Engineer: The target is a DUF2267 domain-containing protein from Streptomyces: MQLEEFLDDIRVRGGYDSPLSAAQAAEAALEILGAHLVGDDLIDLARLLPHQCTPVLACTAPASEPLTPSAFIAAVADRTDGDLLAGRRHATAVLSAITAAADEAVLTRLITQLPPGYDELFGHAEPVVATSA

The starting binder is an antibody Fv: VH: EVQLVESGGGLVQPDGSLRLSCAVSGYTYFSRSQMNWIRQTPGKGLEWVASVYPTGTTRYNPSVKGRITISRDGSKNTFYLQMNSLRAEDTAVYYCAKYEYVSLGEFRTVWGQGTLVTVSS VL: DIQLTQSPSSLSASVGDRVTITCRASKSDGGGEFSLYNWYQQKPGRAPKLLIYAASELQSGVPSRFSGSGSGTHFTLTISSLQPEDFATYYCQQIPRTSITFGQGTKVEIK

Computed backbone of the complex, before any changes:
């Protein structure tokens, strides 16, 4: 997927007035999400993204603990100097755009490794794992 | 424009110590960058020495761990490389380098001109 | 530990030639470590200059005759039509979040 297509999808999903606003939301969400992933999980995130996004992941120091969905929203809000409503708007716009472009197996693996509740932010109504378990 | 200037290089005896400084001027995105020390010799080319992230987290090449410390003074835009128990193989030109993403999809590096460290018996 | 091996170690070429330099990693990213792959140009007495980042992205201000490609363990830098200012040493680089690794360099000389 090309970076321009990814950002335009985010712009539409978040209802942003400009490509710059969509890019800023993507930067914030990817910085925060990437900081709380390590090893194969970070590699899986990178595979779900346009390759032009890899520098944001490379320059972000790893964090010691994963964030709950509510803490993630708060961190995005803080990073963008906005309120929690804006933080949730940014988080859902970016993560649902990842879902739209994702290899389903890779996305399922990533969501399974995250704390409970991230499936809502990615826009999945149900787990992507097999229902016949 | 962002500029980096290294200082503190020179001649030092084996088992001695030396502190390198890297002064950063111009606008910088601290939360979006890492600072690195990279050294170069004719025989080994470019070799990473140490990194520090905006959070203060540090990383080191295993070959220098325990002898070398990277640090920063966030209020002064200055980064340091403290080198102890120096050996002949530490002889090199030492660069500081800032790696940062400027915006989503744009990455850049800024390098200083280097400072020579010579360890001679 | 990931090691980067460049091929060739040196080459001689004429102005106008197409030059290809390869970089091979001893392990892929699937070893549990995320990596950013870059290419640098260095001239004598100068610091390295970033040409390509993220395997294939051309740095702003770098001529379009430079290009990068590759994935996994195999990466290439191509100069489509060598110019006099392109005679230099070229390095590949891998940046995982835990370390930084350089290839040994490829010297491009005038034939």
């Amino acid at each position: 997927m090309q970076l321009e297509e990814f950002l335009d999808d985010i712009r539409v999903r978040g209802g942003y007035d400009s490509p710059l606003s969509a890019a800023q939301a993507a930067e914030a969400a990817l910085e925060i999400l990437g900081a709380h992933l390590v090893g194969d999980d970070l590699i899986d995130l990178a595979r779900l993204l346009p390759h032009q996004c890899t520098p944001v992941l490379a320059c972000t120091a790893p964090a010691s603990e994963p964030l709950t969905p509510s803490a993630f929203i708060a961190a995005v809000a803080d990073r963008t100097d906005g309120d929690l409503l804006a933080g949730r708007r940014h988080a859902t716009a970016v993560l649902s755009a990842i879902t739209a472009a994702a290899d389903e197996a890779v996305l399922t693996r990533l969501i399974t490794q995250l704390p409970p509740g991230y499936d809502e932010l990615f826009g999945h109504a149900e787990p992507v794992v097999a229902t016949s378990a | 424009e962002v500029q980096l200037v290294e200082s503190g290089g020179g001649l030092v005896q084996p088992d001695g110590s030396l502190r390198l400084s890297c002064a950063v001027s111009g606008y910088t995105y601290f939360s979006r960058s890492q600072m690195n020390w990279i050294r170069q010799t004719p025989g080994k080319g470019l070799e990473w020495v140490a990194s520090v992230y905006p959070t203060g987290t540090t990383r080191y090449n295993p070959s220098v761990k325990g002898r070398i410390t990277i640090s920063r003074d966030g209020s002064k835009n200055t980064f340091y490389l403290q080198m102890n128990s120096l050996r002949a193989e530490d002889t090199a030109v030492y660069y500081c380098a800032k790696y940062e993403y400027v915006s989503l999809g744009e990455f850049r590096t800024v390098w200083g001109q280097g400072t020579l460290v010579t360890v001679s018996s | 530990d990931i090691q980067l091996t460049q091929s060739p170690s040196s080459l001689s070429a004429s102005v106008g030639d197409r030059v290809t330099i390869t970089c091979r990693a001893s392990k892929s990213d699937g070893g549990g470590e995320f990596s950013l792959y870059n290419w640098y140009q260095q001239k004598p007495g100068r610091a390295p200059k970033l040409l390509i980042y993220a395997a294939s992205e051309l740095q702003s201000g770098v001529p379009s005759r430079f290009s990068g490609s590759g994935s996994g363990t195999h990466f290439t830098l191509t100069i489509s039509s060598l110019q006099p200012e392109d005679f230099a040493t070229y390095y590949c680089q891998q940046i995982p979040r835990t370390s930084i690794t350089f290839g040994q360099g490829t010297k491009v000389e005038i034939k």

How does it sit?

Analyst: All structures and outcomes here are computed, not measured. Numbering is sequential along each chain; H: and L: mark heavy and light chain residues, and unprefixed residues are the target's.

In CDR-H3, H:L104 nestles among L3, E27, L30, C53 and V56, H:Y101 hydrogen-bonds to E31, and H:F107 covers P55 and C59. H:R32 forms a salt bridge with E27. L:F34 fills a largely hydrophobic patch around L42, A46 and L57, while CDR-L2 meets H51.

Engineer: Would F to S at position H:30 hurt binding?

Analyst: No, it should help, actually. Neither side chain steadily touches the target, so the effect is presumably indirect; H:Y53 gains contact with P62. This mutant becomes the reference.

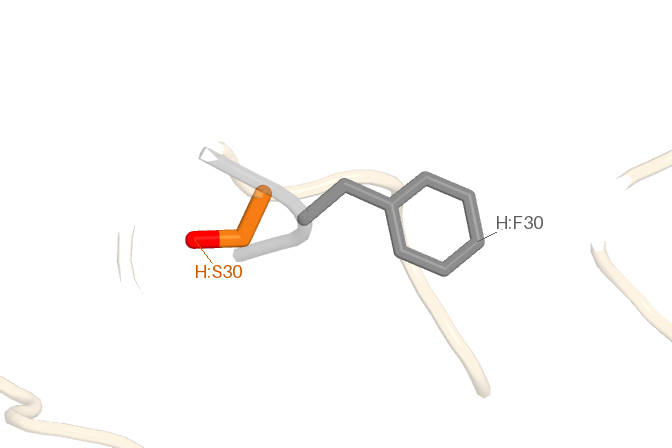
F to S at H:30, with no target residue near enough to draw; close-ups show old side chains gray, new ones orange and target residues blue. Throughout, dashed lines are the polar contacts of just the one model drawn; the text counts only contacts that most of the models share.

Engineer: Should Y to F at H:101 with L to V at H:104 be considered a gain-of-binding mutant?

Analyst: No, it is predicted to lose binding. Phenylalanine lacks the hydroxyl that bonds to E31. The shorter valine loses L3, L30, V56 and the backbone hydrogen bond to E27, and both H:R32 salt bridges, to E27 and E31, disappear. Either mutation could be responsible.

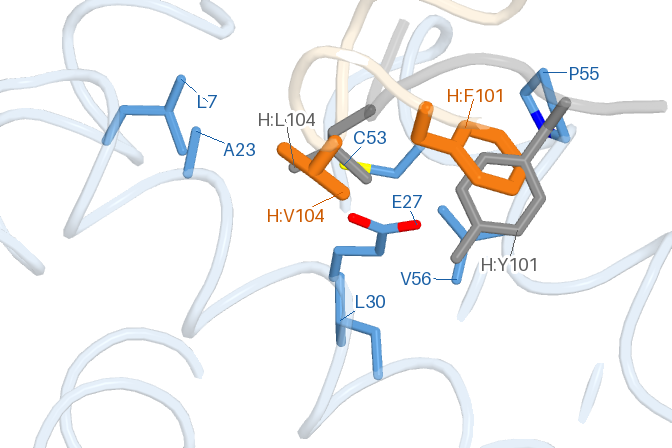
Y to F at H:101 and L to V at H:104, near E27, C53, P55 and V56.

Engineer: Tell me whether Y to V at H:101, L to S at H:104 and E to I at L:57 together gain or lose affinity.

Analyst: They lose a great deal of predicted affinity. No reliable pose emerges, so the new contacts are unknown. Serine plausibly is too small and polar for leucine's greasy pocket.

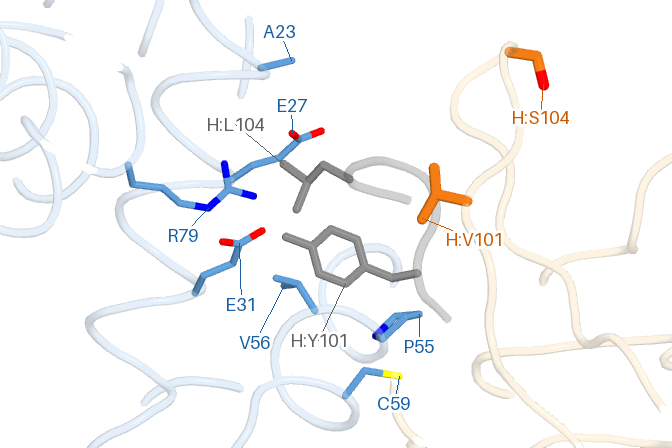
Y to V at H:101 and L to S at H:104, laid onto the earlier pose near E27, E31 and V56.

Engineer: Does Y to V at H:101 with E to V at L:33 and E to I at L:57 help or hurt?

Analyst: It hurts badly in the prediction, again without a trustworthy pose. The mutations remove side chains that hydrogen-bond to E31 and H51, whereas L:E33 only grazes I43. This mutant alone cannot separate their effects.

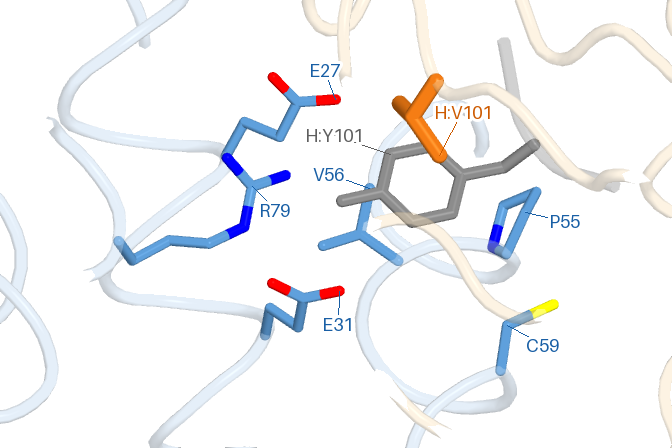
Y to V at H:101, with E27, E31, P55 and V56.

Engineer: Do Y to W at H:53, Y to V at H:101 and E to V at L:33 bring stronger binding than the reference?

Analyst: No, predicted binding weakens sharply. Tryptophan bonds to the C59 backbone but gives up P62. H:V101 meets E27 instead of E31, P55 and V56, and L:V33 stays peripheral. H:G105 also loses its backbone bond to Q52. The new hydrogen bonds evidently don't compensate.

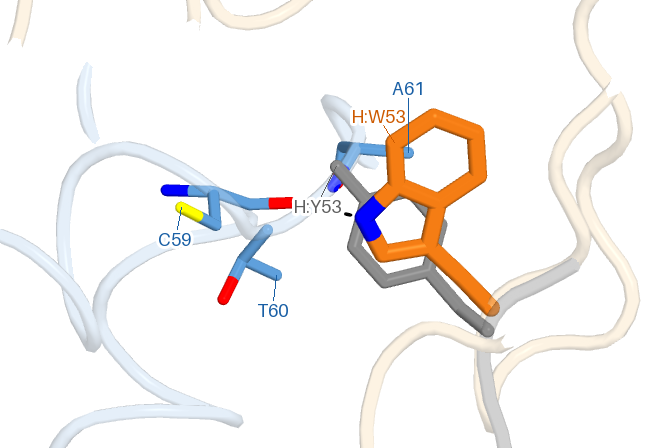
Y to W at H:53 beside C59, T60 and A61, with the old binder laid onto the new pose.

Engineer: Would F to L at L:34 hurt how the binder sticks?

Analyst: Yes, it's predicted to hurt. Leucine keeps most of the patch but misses I43, and across the interface the H:R32 bridge to E27 goes. The broad aromatic ring probably fills this surface better.

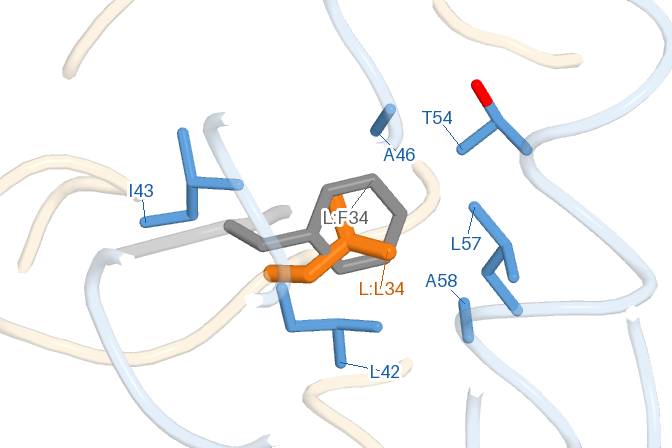
F to L at L:34, against L42, I43, A46 and L57.

Engineer: Is R to L at H:32 with Y to K at H:101 and S to A at L:35 a gain-of-binding mutant?

Analyst: No, it shows a large predicted loss, and its placement is uncertain. Leucine cannot replace arginine's bridges to E27 and E31, and lysine may sit poorly against P55 and V56. L:S35 only brushes T54. None can be singled out.

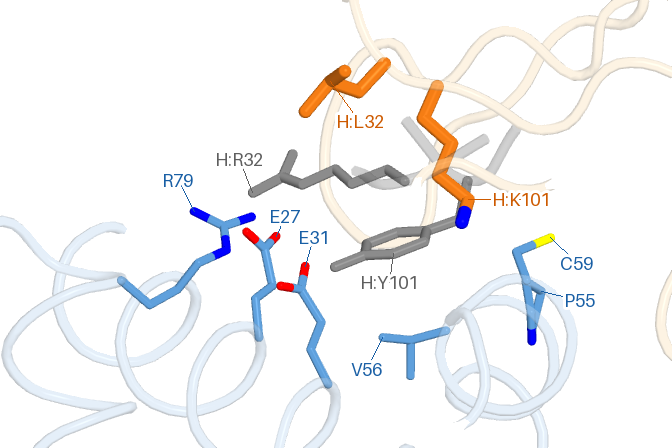
R to L at H:32 and Y to K at H:101, laid onto the earlier pose near E27, E31 and R79.

Engineer: Does Y to V at H:101 with E to I at L:57 gain or lose affinity?

Analyst: It gains predicted affinity and becomes the reference. Valine trades the E31 bond for nonpolar packing on P55, V56 and C59. Isoleucine still rests on H51 and Q52, and the L:A54 backbone now bonds to H51. The credit belongs to the pair.

Two earlier mutants contain this pair, so their extra mutations, serine at H:104 and valine at L:33, each look damaging in this background. The contacts don't explain the latter.

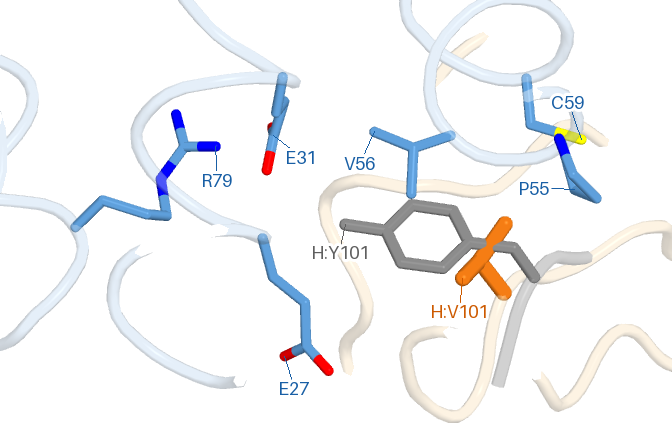
Y to V at H:101, beside E31, P55, V56 and C59.

Engineer: Does Y to F at H:53 with S to L at H:103 help or hurt?

Analyst: It is expected to hurt greatly. Phenylalanine loses P62. Where serine merely skims E27, leucine pushes in against A23, A26, C53 and V56. The binder shifts, and H:R32 loses its E27 bridge. Leucine may be crowding the pocket H:L104 uses.

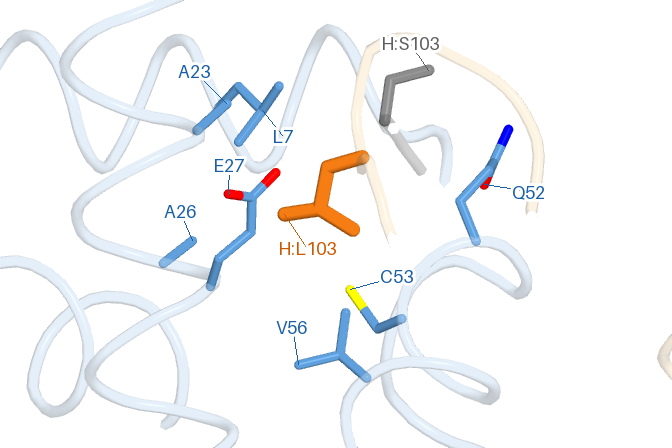
S to L at H:103 near A26, E27, C53 and V56, with the old binder laid onto the new pose.

Engineer: Do F to L at H:107, A to R at L:55 and I to S at L:57 strengthen binding?

Analyst: No, modelled binding is far weaker, with no dependable pose. The ring covering P55 and C59 is gone, serine offers H51 and Q52 less surface, and a bulky arginine replaces an alanine at the edge of H51. Any could contribute.

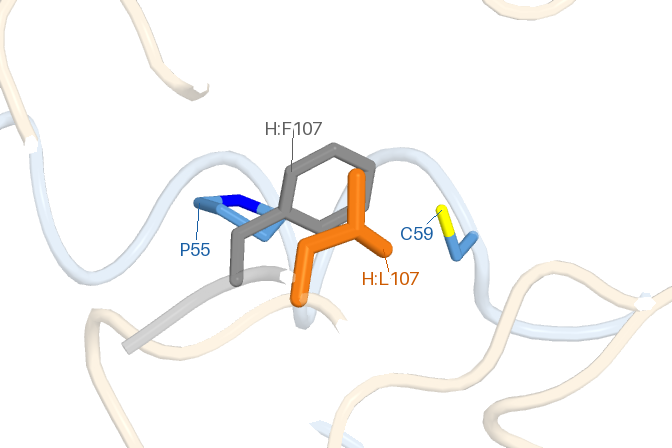
F to L at H:107, next to P55 and C59.

Engineer: Would V to F at H:101 hurt binding?

Analyst: Yes, it's predicted to hurt severely. The ring keeps P55 and V56 but swaps C59 for E27, and H:R32 loses its E27 bridge while pairing with D78. Phenylalanine seems to bring tyrosine's bulk near the acidic residues without its compensating hydroxyl.

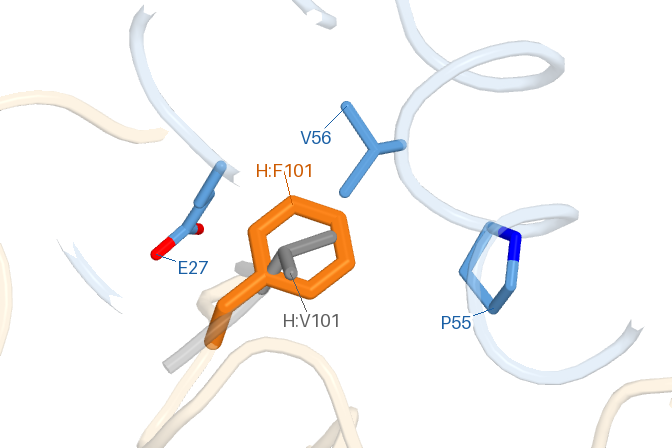
V to F at H:101 near E27, P55 and V56, with the old binder laid onto the new pose.

Engineer: Should R to F at H:32 with D to Q at L:29 count as a gain-of-binding mutant?

Analyst: No, it loses binding in the model. Phenylalanine touches E31, C59 and T60 but cannot form salt bridges, and H:L104 loses its backbone bond to E27. L:29 stays marginal, so the lost positive charge is the likelier cause.

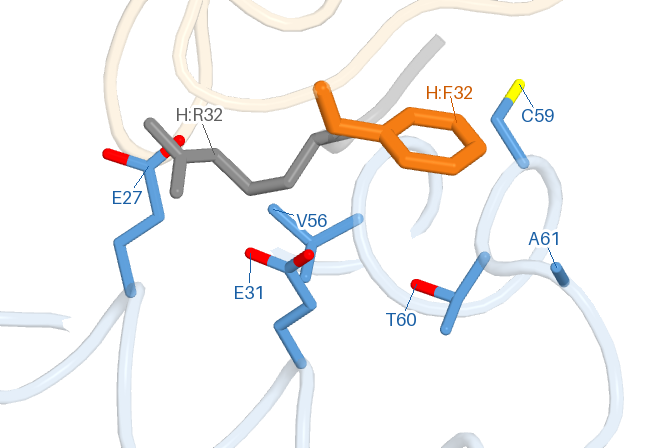
R to F at H:32, with E27, E31, C59 and T60.

Engineer: Tell me whether S to G at H:33, D to R at L:29 and L to M at L:36 gain or lose affinity.

Analyst: They gain predicted affinity, and all three enter the reference. Flexible methionine adds T54 to leucine's P55 and A58 contacts, and L:A54 also reaches T54, though L:F34 loses I43. H:33 and L:29 remain on the fringe. Snugger packing around T54 may explain the gain, but methionine isn't tested alone.

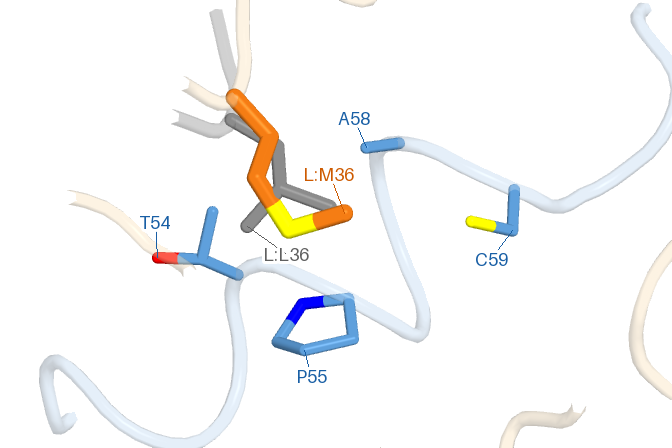
L to M at L:36, against T54, P55 and A58.

Engineer: Does F to Y at H:107 with G to D at L:31 and A to E at L:54 help or hurt?

Analyst: It hurts heavily, by prediction. Tyrosine loses C59, L:E54 lacks the backbone bond to H51, and L:D31 makes no steady contact, perhaps repelled by D40. The binder moves, and H:R32 abandons E27 and E31 for D81.

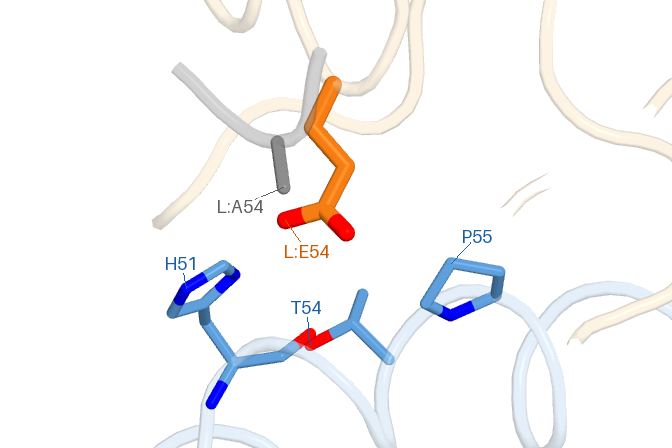
A to E at L:54, near H51, T54 and P55.

Engineer: Do L to Y at H:104, I to F at L:57 and I to Y at L:95 bind more strongly than the reference?

Analyst: No, computed binding weakens greatly. H:Y104 retains only L3, losing E27 and C53, L:F57 loses Q52, and L:Y95 adds little. The pose changes, suggesting the rings are too bulky, particularly at H:104.

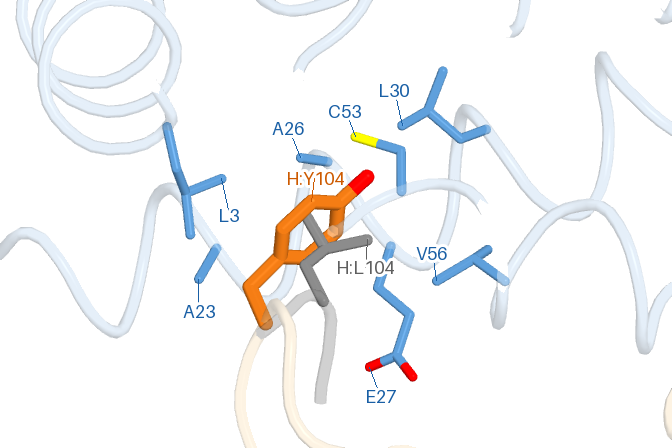
L to Y at H:104, with L3, E27, L30 and C53.

Engineer: Which design is best overall?

Analyst: The one carrying H:S30, H:G33, H:V101, L:R29, L:M36 and L:I57. Its predicted binding is far better than the starting design's, with a confidently modelled interface: VH: EVQLVESGGGLVQPDGSLRLSCAVSGYTYSSRGQMNWIRQTPGKGLEWVASVYPTGTTRYNPSVKGRITISRDGSKNTFYLQMNSLRAEDTAVYYCAKYEVVSLGEFRTVWGQGTLVTVSS VL: DIQLTQSPSSLSASVGDRVTITCRASKSRGGGEFSMYNWYQQKPGRAPKLLIYAASILQSGVPSRFSGSGSGTHFTLTISSLQPEDFATYYCQQIPRTSITFGQGTKVEIK

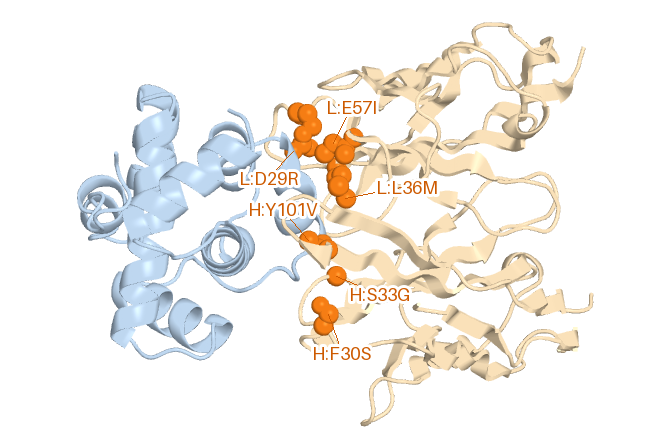
The final complex, target pale blue and binder pale orange, with side chains that differ from the start as orange spheres.

Engineer: What does this target want from a binder?

Analyst: The predictions favor nonpolar cover along the helix from C53 to C59: compact valine at H:101, phenylalanine at H:107 and L:34, and methionine at L:36. They favor leucine in the pocket at H:104, arginine at H:32 for E27 and E31, and tyrosine at H:53 against C59 through P62. H51 takes isoleucine packing from L:57 and hydrogen bonds from L:A54 and L:S56, while L:R97 bonds to the backbone of G34, A35 and L37.

They disfavor phenylalanine at H:101, leucine at L:34, serine at H:104 and valine at L:33. On evidence from combined mutations, it also looks best to avoid other size changes at H:104, bulk at H:103 and losing the charge at H:32.